User: What is the target, and where does the binder sit? These are the starting sequences.

Target: MITIWRRWPSSGKQQEEPEHFRLDYFSVQSGSNDIATAAVKLACGEEVKAEAANGNGPVDAVYQAINRITDYNVELVKYSLTAKGHGKDALGQVDIVANYNGRRFHGVGLATDIVESSAKAMVHVLNNIWRAAEVEKELQRKAQHNENNKETV

Binder: DNEREYRRALSELAAAMAFGNPRKFRRAARRAVRRFSREELEEMHAFLSKIGNPHLLRTFREIIDQ

Here is the predicted structure of the unmutated complex.
Amino acid sequence: MITIWRRWPSSGKQQEEPEHFRLDYFSVQSGSNDIATAAVKLACGEEVKAEAANGNGPVDAVYQAINRITDYNVELVKYSLTAKGHGKDALGQVDIVANYNGRRFHGVGLATDIVESSAKAMVHVLNNIWRAAEVEKELQRKAQHNENNKETV
Amino acid sequence: DNEREYRRALSELAAAMAFGNPRKFRRAARRAVRRFSREELEEMHAFLSKIGNPHLLRTFREIIDQ
């Protein structure tokens, strides 16, 4: 049932928060050796962008493709997996910590397919980065419009 | 406890497989063989098969079947 992860790409934690990045499509292929390839499509606001990449493993390849789409070049600091259930039917929860511009961002993804949960976790990180950048832009805009808002008391 | 150790071991194996680190993978697999029952190792194998790294999955099979 390959269609399950395509149905709910944003089934992560919060549906009430705005999402700038959405996972539209991914695929991975393992070769005859240790090289994996991935293709990824992300909705980035109203645009859809696609990239492909190689990696040393399937999740590495997906993350490399995502980094090519966004140019964020997010550095993975921690990756952990929690199996919920048994065997092939277990859900895999992936928790990651990534570094971007000296700051750390957490992401979580949940799916039966581990590559899917890993991709969802990274997209969650990307949305957290985007939200942080939007907050910073708003603070800068307010500072420019508050010409006489001197920091008193 | 044994469930916490199982989850930690599986996470180490999965991460090494997901990012293609054979040295870390083999080390974690050898530790898992010493700690867990055949039934638990077969469950790990089934879970790891979902990551799509056939070379390291074969390595895991070889290690647990020794």

Advisor: The target is 2-isopropylmalate synthase from Enterobacterales, an enzyme of leucine biosynthesis, and this sequence may cover just one domain. Its site includes a strand carrying Tyr79 and Leu81, helical residues Val59, Tyr63 and Ile114, and loops around Ser32 and Lys88. The helical, 66-residue minibinder lays its first helix against that strand and Val59, while its third and fourth helices reach Ile114 and the loops. Nothing here is measured: the structures and all effects on binding are a model's predictions.

User: With the starting binder as the parent, what does p.Ser11Leu do?

Advisor: It is predicted to be strongly deleterious. The binder's Ser11, in the first helix, touches target Leu81 and hydrogen-bonds to its backbone. Leucine is bulkier and has no hydroxyl, and the mutant cannot be placed reliably on the target, which suggests a tight spot.

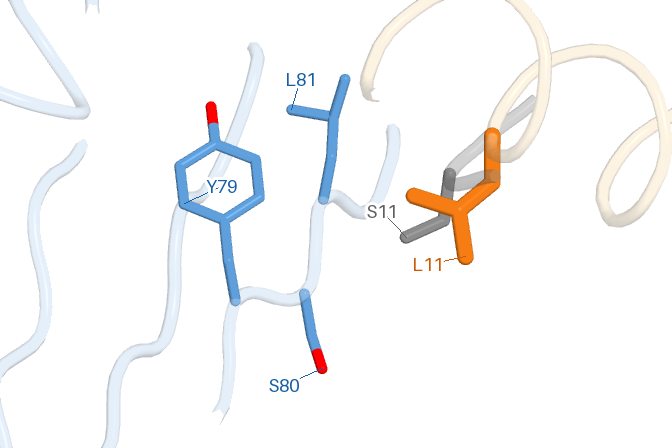
The p.Ser11Leu change beside target Tyr79, Ser80 and Leu81, with the old side chain gray, the new one orange and target residues blue. Each close-up shows one of several predicted models, with close polar atoms joined by dashes; some don't hold up in repeat predictions, and the text doesn't count them.

User: What about p.Gly20Trp?

Advisor: Predicted affinity is far lower. The binder's Gly20, in the loop after the first helix, only grazes target Asn56 and Gly57. With tryptophan, the binding position becomes uncertain. The loop may need glycine's backbone freedom, or lack room for a side chain.

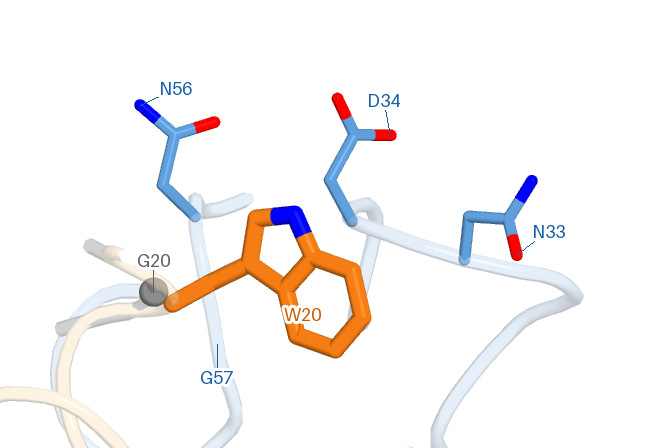
The p.Gly20Trp change with target Asn33, Asp34, Asn56 and Gly57.

User: And p.Ala14Ile?

Advisor: This mutant ranks much worse. Ala14, in the binder's first helix, rests against target Leu81. Isoleucine suits a leucine neighbor chemically, yet no dependable arrangement of the complex emerges, so there is probably room for little more than a methyl group.

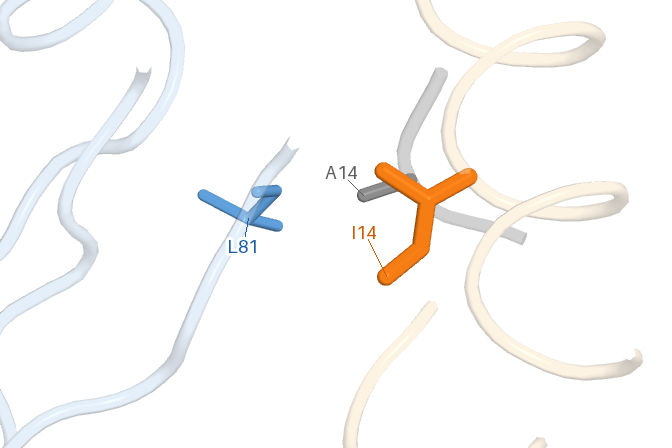
The p.Ala14Ile change with target Leu81.

User: How does p.Gly20Val fare?

Advisor: It is expected to be a far weaker binder. The light touch on target Asn56 and Gly57 again gives way to an unresolved binding position. Valine is much smaller than tryptophan, so the loop appears to depend on glycine itself.

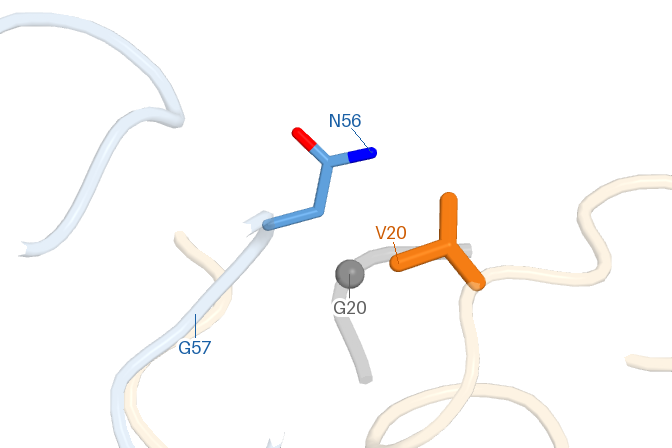
The p.Gly20Val change with target Asn56 and Gly57.

User: What happens with p.Arg7Gln?

Advisor: It is predicted to strengthen binding greatly, and becomes the parent. Arg7, in the binder's first helix, merely brushes target Leu81 and Thr82. Glutamine settles against target Thr82 and Ala83 and hydrogen-bonds to the Ala83 backbone; its shorter, neutral amide seems well matched to this strand edge. Elsewhere, binder Glu43 gains a hydrogen bond to the backbone of target Gly87, which binder Ala46 stops touching.

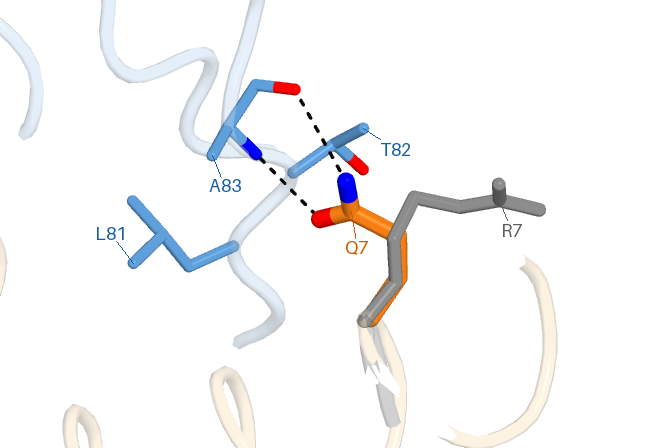
The p.Arg7Gln change with target Leu81, Thr82 and Ala83.

User: On that parent, what does p.Lys50Glu do?

Advisor: Predicted affinity is lower. Lys50, in the binder's third helix, hydrogen-bonds to the backbone of target Ala90 and Thr112 and leans on Ile114. Glutamate cannot donate those bonds and only skims target Thr112 through Val115. Binder Glu43 and His55 also lose their bonds to target Gly87 and Ser32, respectively.

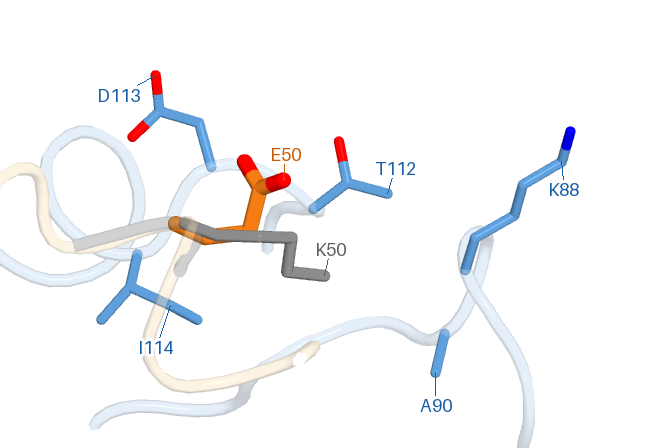
The p.Lys50Glu change with target Lys88, Ala90, Thr112, Asp113 and Ile114.

User: And p.Glu39Ala?

Advisor: That is predicted to be neutral, so the parent stays. Neither glutamate nor alanine at this position in the binder's third helix keeps any lasting contact with the target.

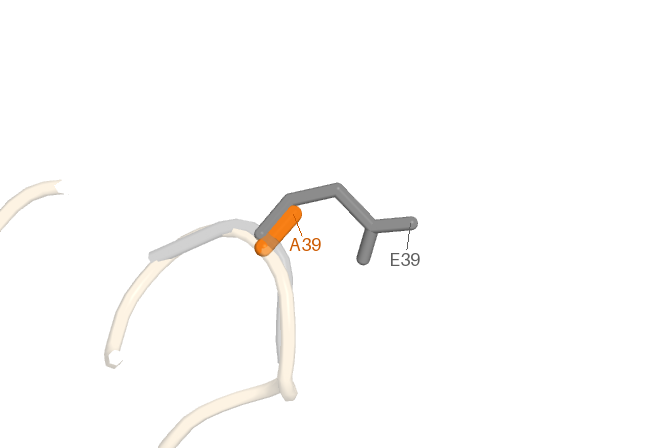
The p.Glu39Ala change, with no target residue near enough to draw.

User: What comes of p.Ala18Thr?

Advisor: It is predicted to weaken binding sharply. The backbone of Ala18, in the binder's first helix, hydrogen-bonds to the backbone of target Val59 and Asp60. Threonine stays against Val59 but loses the Asp60 bond, and binder Glu43, Lys50 and His55 shed contacts too. Its branched side chain may nudge the whole binder out of place.

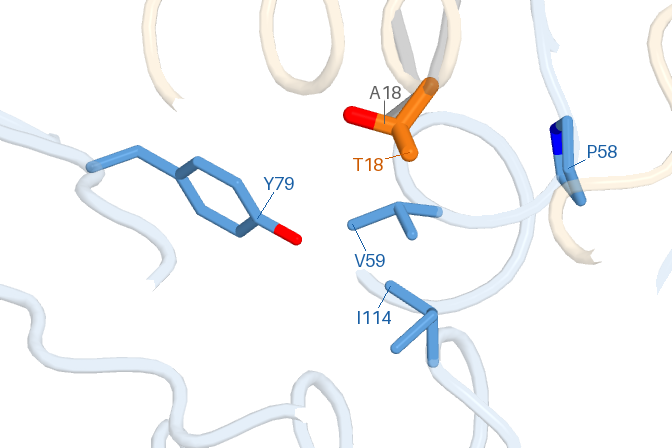
The p.Ala18Thr change with target Pro58, Val59, Tyr79 and Ile114.

User: What about p.Lys50Gln?

Advisor: It ranks worse than the parent. Glutamine only grazes target Thr112, giving up lysine's hydrogen bonds and its contact with target Ile114. Since both neutral and acidic replacements fall short, lysine's reach and positive tip probably matter for engaging backbone carbonyls here.

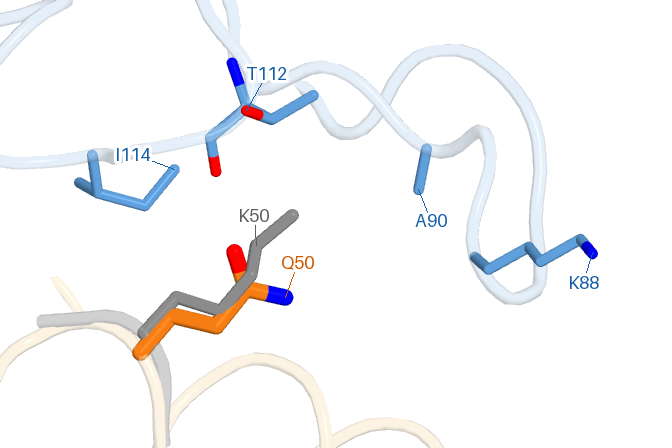
The p.Lys50Gln change with target Lys88, Ala90, Thr112 and Ile114.

User: How about p.Ser11Thr?

Advisor: Predicted affinity is much lower. Threonine preserves the hydrogen bond to the backbone of target Leu81, but now leans on target Ser80, and binder Ala14 loses touch with Leu81. Taken with the leucine result, this suggests that the position needs smallness and that a hydroxyl alone is insufficient.

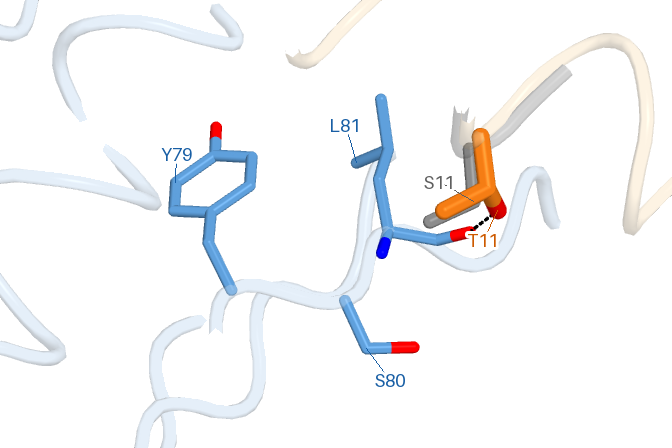
The p.Ser11Thr change with target Tyr79, Ser80 and Leu81.

User: What does p.Leu10Phe do?

Advisor: It is predicted to be deleterious. Both side chains touch target Leu81 from the binder's first helix, but the neighbors rearrange. Binder Gln7 trades its hold on target Ala83 for hydrogen bonds to Leu81 and Thr82, and binder Ser11 shifts toward target Ser80. The ring may disturb the helix's fit along the strand.

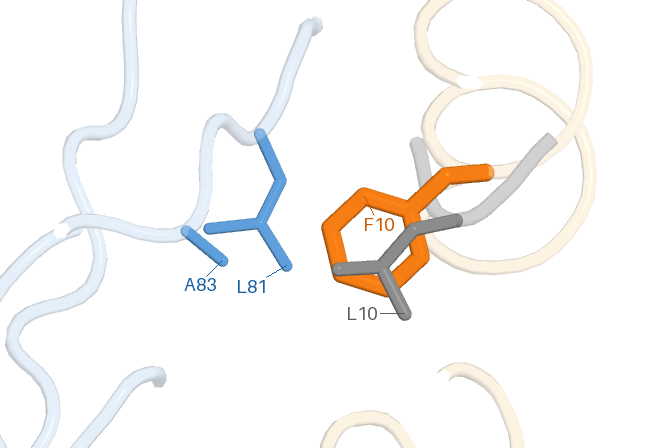
The p.Leu10Phe change with target Leu81 and Ala83.

User: And p.Pro54Thr?

Advisor: Predicted affinity is about the same. Pro54, in the binder's fourth helix, touches target Ser30, whereas threonine makes no persistent contact. That contact seems to contribute little, and the parent is kept.

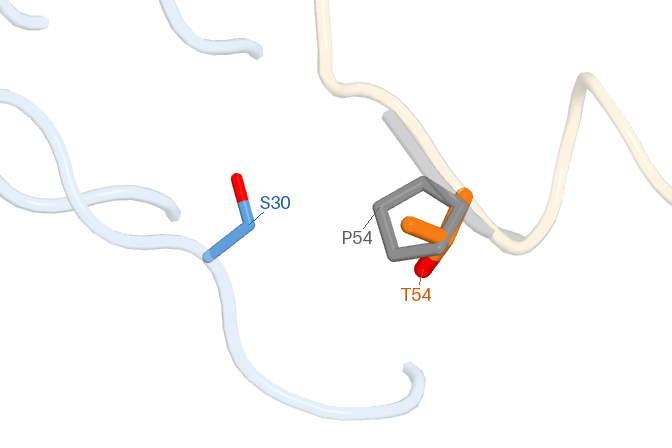
The p.Pro54Thr change with target Ser30.

User: What happens with p.Met17Leu?

Advisor: It ranks level with the parent and is not adopted. Either side chain, in the binder's first helix, just brushes target Gly57 and Pro58. Binder Gly52 loses its backbone hydrogen bond to target Ser30 at no apparent cost.

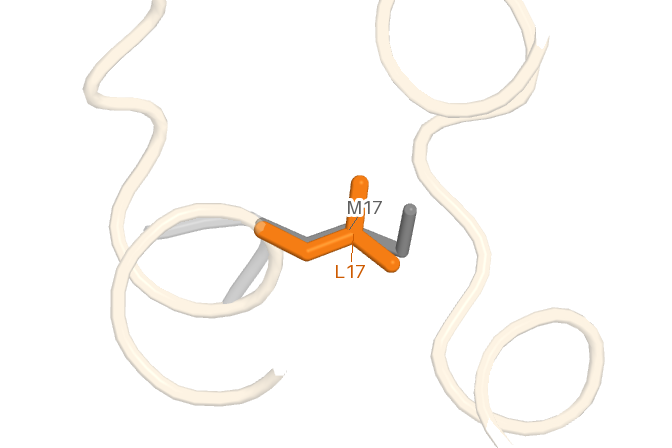
The p.Met17Leu change, with no target residue close enough to show.

User: How does p.Ile51Leu compare?

Advisor: It is predicted to be neutral, leaving the parent in place. Leucine, like isoleucine, meets target Ile114 from the binder's third helix, so similar hydrophobic bulk appears sufficient. Binder Ala18 picks up target Tyr79, and binder His55 bonds to the backbone of target Gly31, without shifting the outcome.

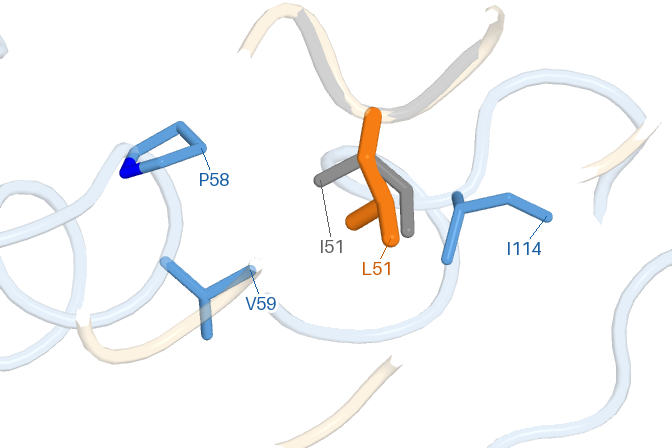
The p.Ile51Leu change with target Pro58, Val59 and Ile114.

User: What about p.Gly52Arg?

Advisor: It is expected to be a stronger binder, and becomes the parent. Gly52, in a binder loop, offers a backbone hydrogen bond to target Ser30. Arginine instead forms a salt bridge with target Asp113 and lies against Val115, plausibly suiting both with its charged tip and long hydrocarbon stem. Binder Ala18, Lys50 and Asn53 gain contacts with target Tyr79, Ile114 and Pro58, respectively, while binder His55 lets go of target Ser32.

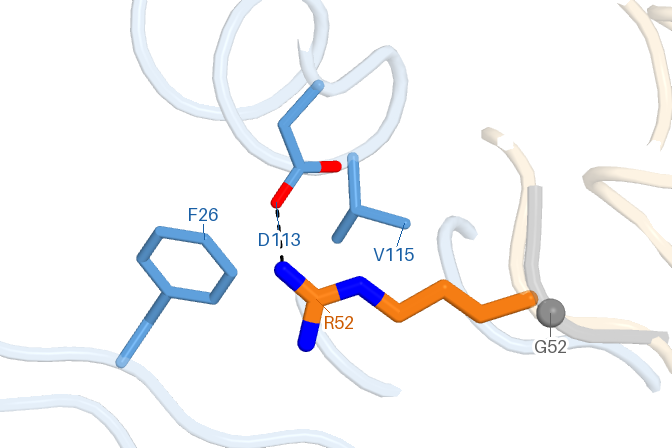
The p.Gly52Arg change with target Phe26, Asp113 and Val115.

User: With both changes in the parent, what does p.Phe47Met do?

Advisor: Predicted affinity is essentially unchanged, and phenylalanine stays. From the binder's third helix, Phe47 touches target Leu81, Ala83, Ala90, Leu91, Gly92 and Ile114. Methionine retains Leu81, Ala83 and Ile114, which suggests that covering this hydrophobic patch matters more than having a ring.

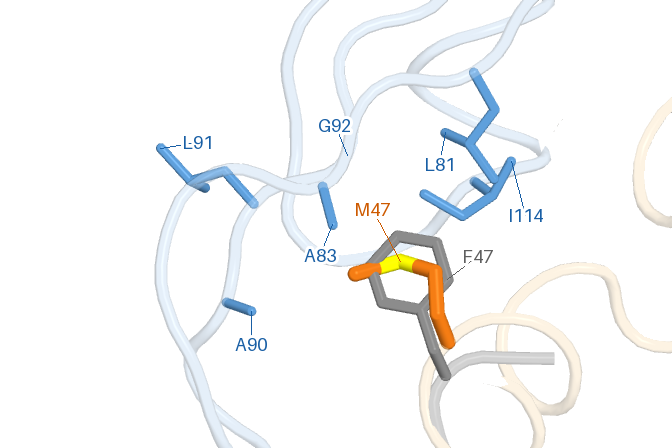
The p.Phe47Met change with target Leu81, Ala83, Ala90, Leu91, Gly92 and Ile114.

User: And p.Ile51Trp?

Advisor: This mutant ranks far worse. Tryptophan reaches beyond target Ile114 to Pro58, Val59 and Val115. However, binder Arg52 loses target Val115, binder Asn53 loses target Pro58, and binder Lys50 loses its backbone bond with target Ile114. The large ring probably displaces its neighbors where leucine fits.

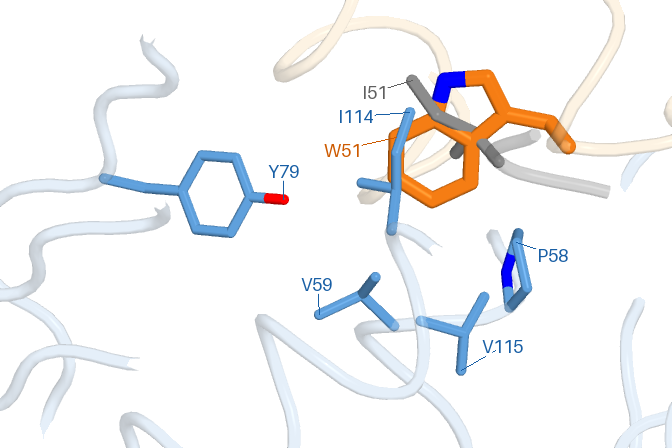
The p.Ile51Trp change with target Pro58, Val59, Tyr79, Ile114 and Val115.

User: What comes of p.Phe19Trp?

Advisor: It is predicted to be strongly deleterious. Phe19, in the binder's first helix, nestles among target Val59, Asp60, Tyr63, Leu76 and Tyr79. Tryptophan touches the same residues, but binder Ala18 loses its backbone bond to target Asp60, and binder Ser11 no longer rests on target Leu81. The bigger ring may prop the helix away from its seat.

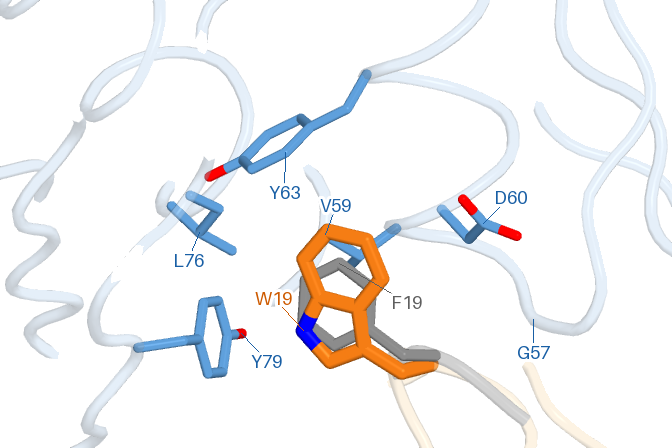
The p.Phe19Trp change with target Gly57, Val59, Asp60, Tyr63, Leu76 and Tyr79.

User: How does p.Ala15Thr fare?

Advisor: It is predicted to be neutral and is not carried forward. Ala15, in the binder's first helix, lies against target Tyr79. Threonine keeps that contact and adds a hydrogen bond to the Tyr79 backbone; the contacts do not explain why this brings no gain.

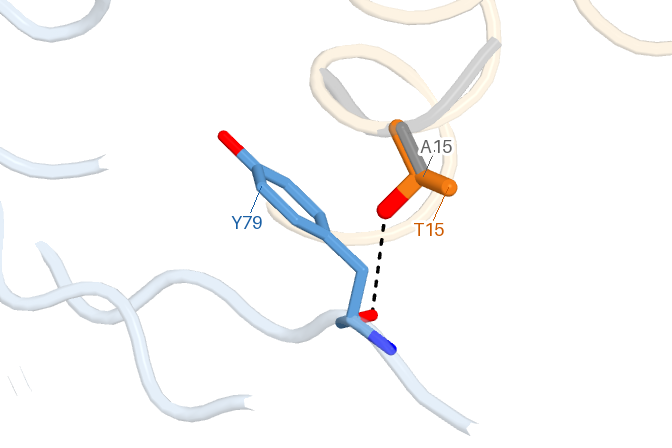
The p.Ala15Thr change with target Tyr79.

User: Which design is best overall?

Advisor: The one carrying p.Arg7Gln/p.Gly52Arg. It has a confidently modelled interface and is expected to be a far stronger binder than the starting design.

Its sequence: DNEREYQRALSELAAAMAFGNPRKFRRAARRAVRRFSREELEEMHAFLSKIRNPHLLRTFREIIDQ

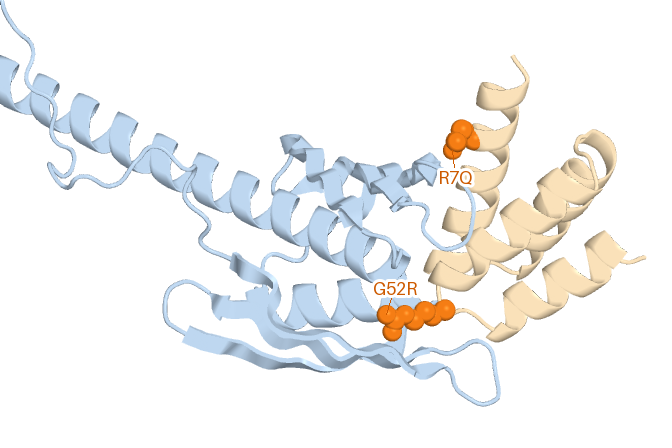
The whole final complex, with the target pale blue, the binder pale orange and the side chains that differ from the start as orange spheres.

User: So what does this target want from a binder?

Advisor: The predictions favor a close-fitting first helix. On the binder, that means Ser11 and Ala14 staying small against target Leu81, Ala18 allowing backbone bonds to target Val59 and Asp60, and Phe19 filling the pocket by target Tyr63 and Tyr79. Leucine is preferred to phenylalanine at binder position 10, and the loop after the helix favors Gly20.

Binder positions 47 and 51 suit hydrophobic side chains near target Ile114: phenylalanine or methionine at 47, isoleucine or leucine at 51. Around them, the predictions favor polar groups that reach specific partners: binder Gln7 for the backbone of target Ala83, binder Lys50 for the target backbone around Ala90, and binder Arg52 for target Asp113. Binder positions 15, 17, 39 and 54 tolerate the replacements tried.

The predictions argue against added bulk at binder positions 10, 11, 14, 18, 19 and 20, tryptophan at 51, and glutamate or glutamine at 50. Touching more of the target need not help if it unseats the neighboring contacts.